Substitutions in a nanobody directed at 7,8-dihydroneopterin aldolase

The target was 7,8-dihydroneopterin aldolase from Verrucomicrobiota.

Target sequence: MFSRKNRTADLILVEELELRSRIGITEEERAEPQRLTVSLELEPARSLSGLGDDLAATVDYFRVCEAVKQLAAERPRSLLETLAEEIAQLILGKFAVCGVTVEVRKYILPDTRWVAVRLRRPE

Starting nanobody, numbered sequentially along the chain: QVQLQESGGGLVQPGGSLRLSCAASGSFSSILNAGWYRQAPGKQREPVAISTSRGRTYYAEPVKGRFTISRDNAQNKVYLQMNSLKPEDTAVYYCWLVLDGYREASWGQGTQVTVSS

Here is the predicted structure of the unmutated complex.
Amino acid sequence: MFSRKNRTADLILVEELELRSRIGITEEERAEPQRLTVSLELEPARSLSGLGDDLAATVDYFRVCEAVKQLAAERPRSLLETLAEEIAQLILGKFAVCGVTVEVRKYILPDTRWVAVRLRRPE
Amino acid sequence: QVQLQESGGGLVQPGGSLRLSCAASGSFSSILNAGWYRQAPGKQREPVAISTSRGRTYYAEPVKGRFTISRDNAQNKVYLQMNSLKPEDTAVYYCWLVLDGYREASWGQGTQVTVSS
Repeated sequence: MFSRKNRTADLILVEELELRSRIGITEEERAEPQRLTVSLELEPARSLSGLGDDLAATVDYFRVCEAVKQLAAERPRSLLETLAEEIAQLILGKFAVCGVTVEVRKYILPDTRWVAVRLRRPE
Repeated sequence: QVQLQESGGGLVQPGGSLRLSCAASGSFSSILNAGWYRQAPGKQREPVAISTSRGRTYYAEPVKGRFTISRDNAQNKVYLQMNSLKPEDTAVYYCWLVLDGYREASWGQGTQVTVSS
């Protein structure tokens, strides 16, 4: 049975933010950046009601996107799971969210449109 | 501005206990999220325990069952009770808060915890 808290949470959504990342199991795969996308569901720590048109009262999704792009580009990684975890922890640790869902998509397999890792933190 | 002041760190033997405290002062209305992160030499800073504004609590896998986060919202204090300490718990521990009225989290300067014979 799903929790009512999860079903009533307001979200800020980022859909398919373009990333360039050196990622994959082999050194050849990691030699050059490849295209990934990331989608985010940001659960604000403060309710979205009553913001008063005040930038300080909401999550700065522009800065979230810039931080995520920088993180993805700064070093190579083997697993999508590692990148997704680091993205979630970056967002949780820096921004005024109480939860984040991260979905990272990779577009390399011939028989599917993409493969993805999706995770939420805190769990 | 906001100031976070940590205390309770120090040297302790394996199997021992410590209680970290973080006091928040300055211009803010309330604490939304509270947590503790740690950074060991040569490693990235990692979350240890987080208490969110929605009542959820997260503990890193290596500390589950040994560490407990709690908070006193009336006094703007956050605590980390650390039991059954191990040498691998040696790190600088940082208080981390998300405050109502601020878009980004606030960080303490850190307190050293050393678990050694």

All structures and binding outcomes described here were computed, not measured.

The first candidate carried T52N in CDR2, where threonine had rested against target C98 and P122. The swap was predicted to give a stronger binder than the starting design, and it became the current lead. N52 touched only C98, while binder P47 and I50 lost their packing and binder R56 no longer lay near target R120. Relief of that like-charge pairing may have helped, but the contacts offered no clear explanation.

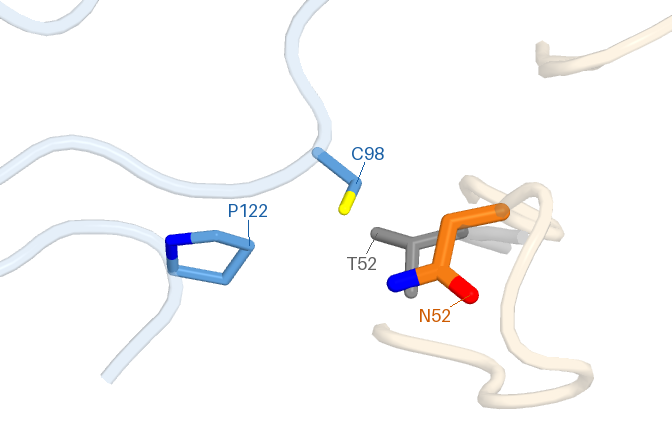
T52N beside target C98 and P122, with the old side chain gray, the new one orange and target residues blue. Here and below, any dashes link polar atoms that lie close in one sampled model; the text counts only contacts that most of the models share.

S53Y replaced a CDR2 serine that lay against target A45 and hydrogen-bonded to its backbone. Modelled binding moved sharply downward from the current lead. No reliable bound arrangement emerged, suggesting that an aromatic ring could not fit where the small hydroxyl side chain had.

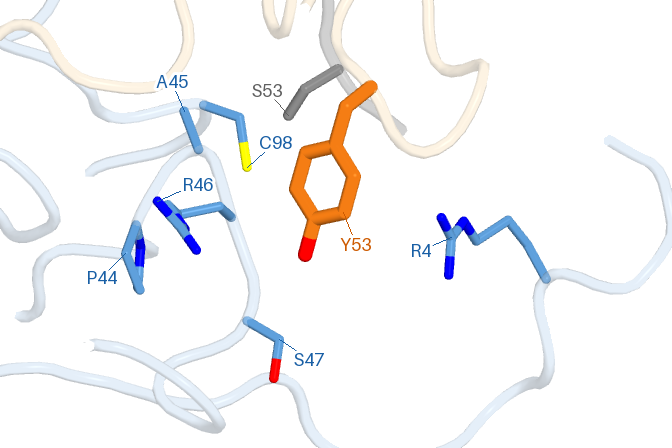
S53Y near target P44, A45, R46 and C98.

R103N altered a CDR3 arginine that contacted target L55 and A56 and formed a salt bridge with D60, close to the target's positively charged R63. It conferred improved predicted binding and was carried forward. N103 hydrogen-bonded to the L55 backbone, touched A56 and paired backbone to backbone with target A96. A neutral amide probably suited this mixed-charge patch by supplying a hydrogen bond without repelling R63.

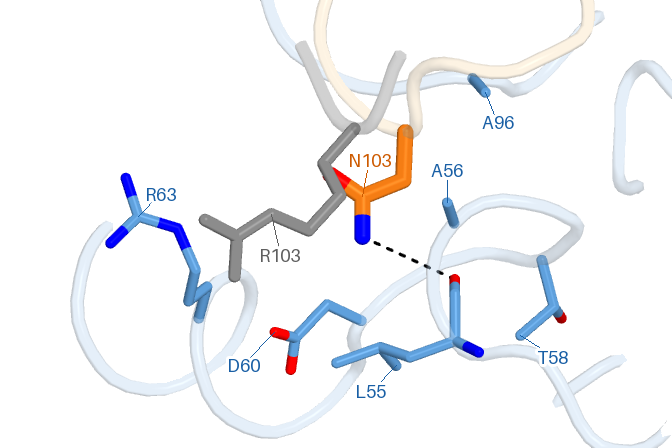
R103N among target L55, A56, D60, R63 and A96.

Y102I changed a CDR3 tyrosine that only grazed target A56 and A96. It left the nanobody a weaker predicted binder than the current lead. I102 still brushed A56, but the backbone hydrogen bond between binder N103 and target A96 disappeared, so the tyrosine may have helped shape the loop.

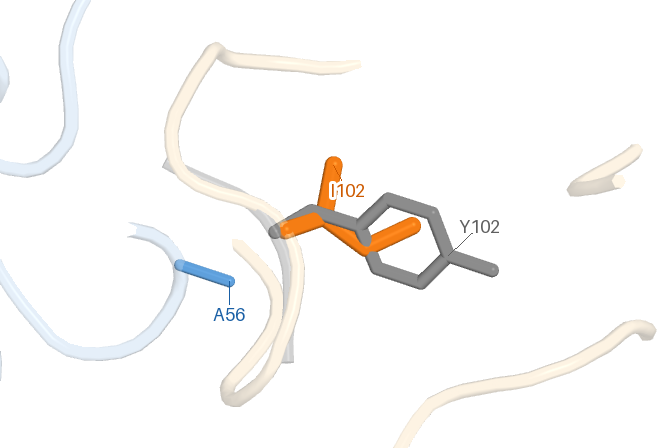
Y102I beside target A56.

D100K reversed the charge of a CDR3 aspartate that formed a salt bridge with target R46. Computed binding fell far below that of the current lead. The nanobody could not be placed with confidence, probably because attraction to R46 had become repulsion.

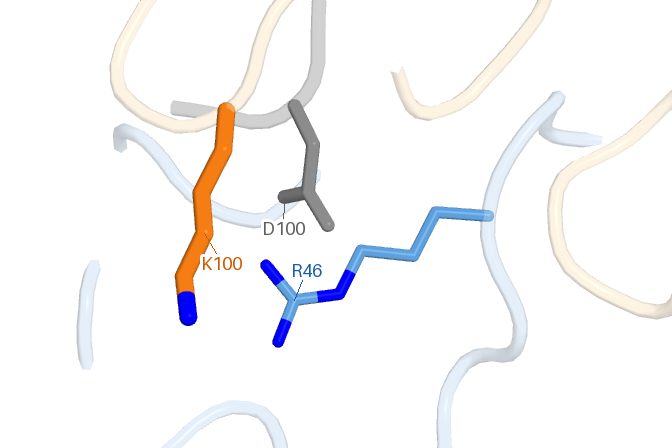
D100K beside target R46.

The next candidate combined G101R, N103W and E104N in CDR3. G101 had skimmed target A56, N103 had bonded to the backbone of target L55 and A96, and E104 had formed salt bridges with target R63 and K94 while touching F95. Together they conferred greatly diminished predicted binding. No dependable complex resulted; added bulk and lost polar contacts were both plausible causes, but could not be separated.

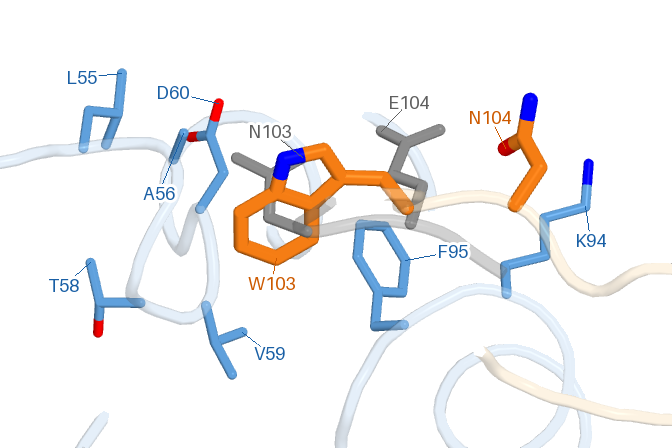
N103W and E104N near target L55, A56, D60, K94 and F95.

N103Q lengthened the amide side chain that touched target A56 and bonded to the L55 backbone. The substitution was expected to make a much weaker binder than the current lead. Its position on the target was unresolved. Because the longer arginine had been accommodated here, a misplaced amide seemed a likelier cause than size alone.

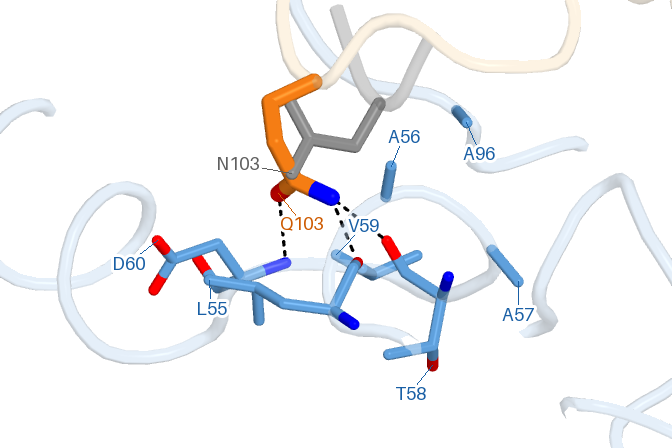
N103Q among target L55, A56, D60 and A96.

L32I in CDR1 was tested with G101L and E104P. L32 had contacted target A45, G101 had lain at the edge of target A56, and E104 had engaged target R63, K94 and F95. Modelled binding dropped steeply relative to the current lead, and no convincing complex formed. Proline would remove the salt bridges and constrain the backbone, although its effect was not isolated.

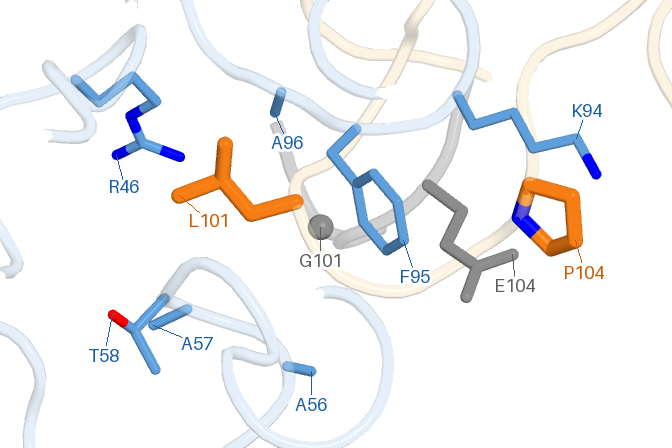
E104P and G101L near target R46, A56, K94 and F95.

V98I enlarged a CDR3 valine that sat against target A96. Judged against the current lead, it conferred much poorer predicted binding. I98 reached target F95 as well, and binder P47, N52 and Y58 gained contacts. However, binder R54 and N103 lost hydrogen bonds to target P44 and A96, respectively, and binder E104 left F95. The extra carbon may have shifted the interface out of alignment.

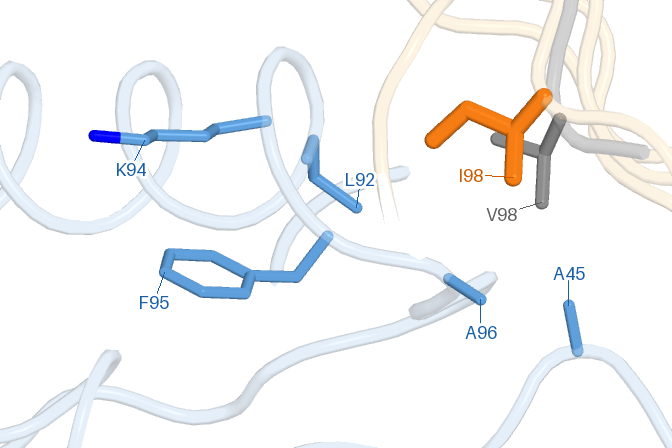
V98I near target K94, F95 and A96.

Another candidate joined S30G and L99P, at positions without persistent target contacts, to N52T, which reverted the asparagine touching target C98. These swaps left a far weaker predicted binder than the current lead. T52 regained target P122 and contacts appeared elsewhere, but binder S53 lost target A45 and binder Y58 lost P122. Glycine and proline could have altered the loop shapes, though no single cause was established.

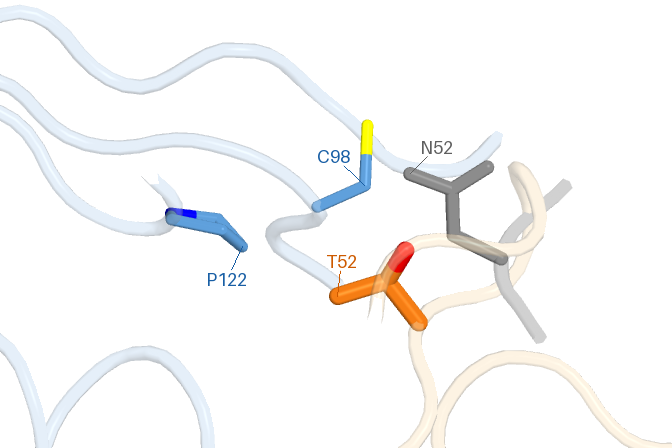
N52T beside target C98 and P122.

A105H replaced a CDR3 alanine that lay against target K94 and shared a backbone hydrogen bond with it. Predicted binding moved far below the current lead. No trustworthy placement was found, consistent with too little room for a ring where the two backbones met.

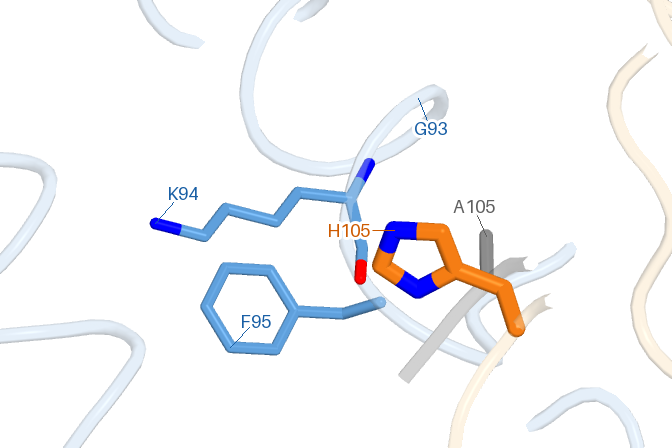
A105H near target G93, K94 and F95.

Y58G, V98L and G101P changed residues that, respectively, rested on target P122, rested on A96 and grazed A56. The combination conferred greatly reduced computed binding. L98 kept A96, while G58 and P101 scarcely reached target P122 and R46. Despite gains elsewhere, binder S53 and W96 lost their hydrogen bonds to target A45 and G93, suggesting a disturbance beyond the substituted sites.

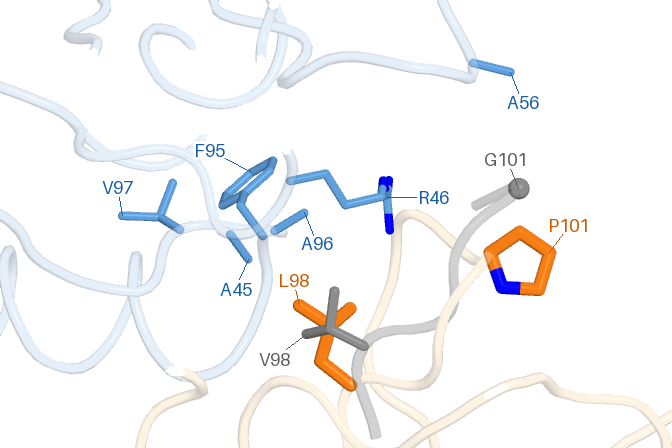
V98L and G101P near target R46, A56, F95 and A96.

L32W, S53F and R54N were introduced together. L32 and S53 had contacted target A45, while R54 had formed a salt bridge with target E43, bonded to the P44 backbone and touched C98. The result was a much weaker predicted binder than the current lead, with no well-defined complex. Two large rings may have crowded the region around A45, in keeping with S53Y.

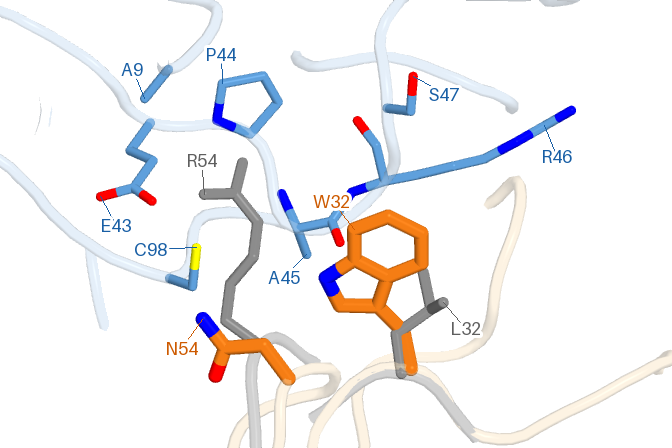
R54N and L32W, laid onto the earlier design's pose, near target E43, P44, A45 and C98.

S53I put a branched hydrocarbon in place of the serine bonded to the target A45 backbone. Modelled binding declined sharply from the current lead, and the bound orientation was uncertain. As with tyrosine, the likely cause was added bulk together with loss of a closely placed hydroxyl.

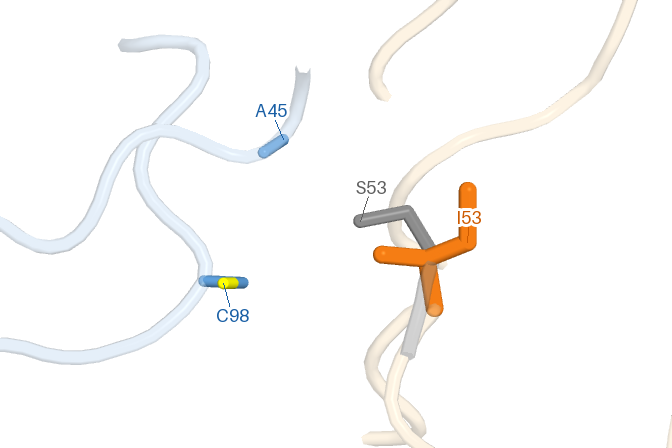
S53I beside target A45 and C98.

The next candidate carried R54L, L99I and A105S. R54 had engaged target E43, P44 and C98, L99 had no lasting contact, and A105 had paired with target K94. The set conferred improved predicted binding and became the current lead. L54 nestled against target R7, A9 and C98, while binder R56 took over the E43 salt bridge, albeit near target R120. S105 kept the backbone pairing and added hydrogen bonds to the backbone of target G93 and K94; I99 remained without a steady partner. Both the nonpolar packing and the new hydroxyl may have contributed, but neither was tested alone.

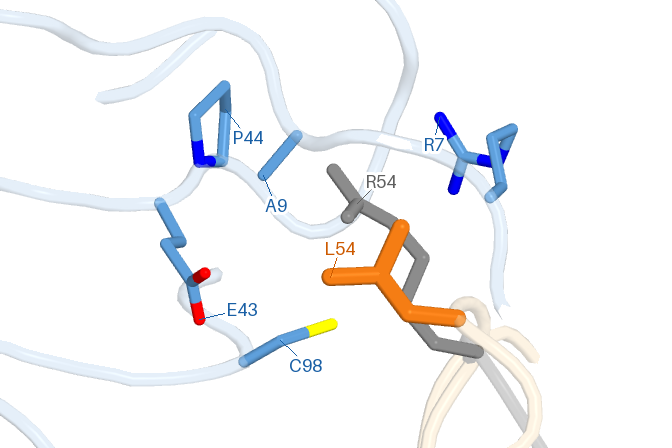
R54L among target R7, A9, E43, P44 and C98.

R56T removed the CDR2 arginine now paired with target E43 near R120. The swap was predicted to leave a far weaker binder than the current lead. No credible complex was obtained. With leucine at binder position 54, E43 presumably had no partner left, a loss that outweighed any relief of repulsion.

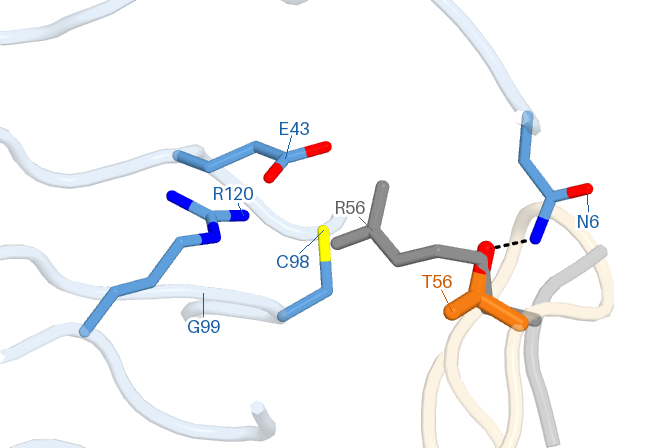
R56T near target E43, C98 and R120.

N52T was then tested alone, replacing the asparagine against target C98. Computed binding moved downward from the current lead. T52 also touched C98, and binder N33 and I50 gained packing on target C98 and L92. These contacts did not explain the decline, but it agreed with the earlier preference for asparagine.

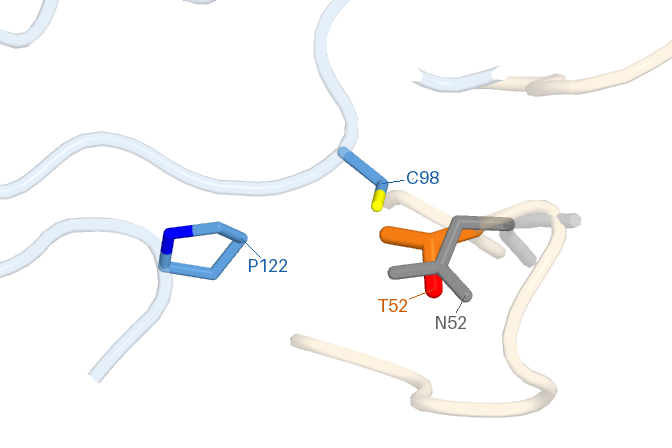
N52T with target C98 and P122.

Y58N, Y102D and N103Q were combined. Y58 had leaned on target P122, Y102 had brushed target A56 and A96, and N103 had bonded to target L55 and A96. Against the current lead, they conferred greatly diminished predicted binding, and no reliable placement emerged. N103Q alone had done the same in an earlier lead and may have sufficed here.

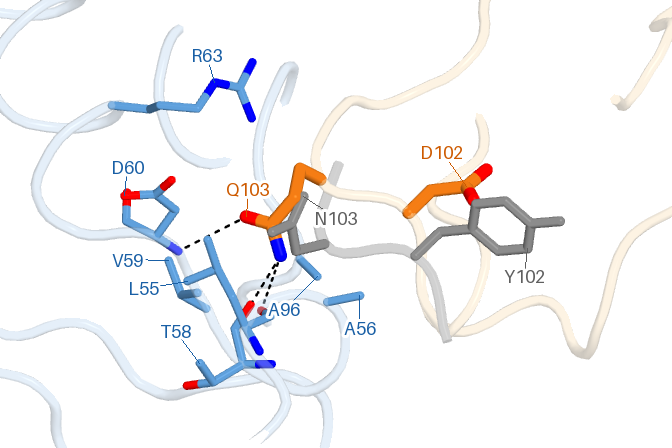
N103Q and Y102D near target L55, A56, D60, R63 and A96.

The best design overall carried T52N, R54L, L99I, R103N and A105S. It was predicted to bind far better than the starting nanobody, with a confidently modelled interface.

Final sequence: QVQLQESGGGLVQPGGSLRLSCAASGSFSSILNAGWYRQAPGKQREPVAISNSLGRTYYAEPVKGRFTISRDNAQNKVYLQMNSLKPEDTAVYYCWLVIDGYNESSWGQGTQVTVSS

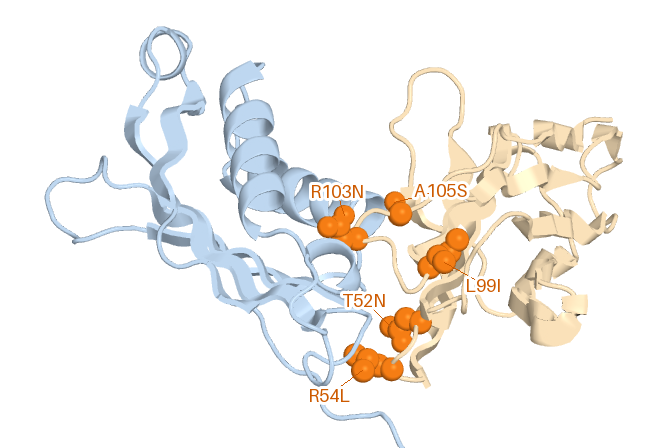
The final complex, with the target pale blue, the binder pale orange and side chains that differ from the start as orange spheres.

Overall, the predictions favored a binder that met the target's exposed backbone with short polar side chains: S53 at target A45, N103 at target L55 and, within a combined change, S105 at target G93 and K94. Binder N33 and W96 added hydrogen bonds to the backbone of target V97 and G93. Complementary charges accompanied these bonds, with binder R56, D100 and E104 facing target E43, R46 and R63, respectively. Packing came from binder L32 on target A45 and R46, N52 and L54 around target C98, Y58 on target P122 and V98 on target A96, with framework P47 and W107 on target Q89 and G93.

The predictions disfavored bulky residues at binder positions 53 and 105, a positive charge at 100, and removal of the arginine paired with target E43. Even modest changes such as V98I, N103Q and N52T were unfavorable, as was isoleucine at the lightly contacting position 102. Extra packing generally did not compensate when hydrogen bonds to the target backbone were lost without replacement.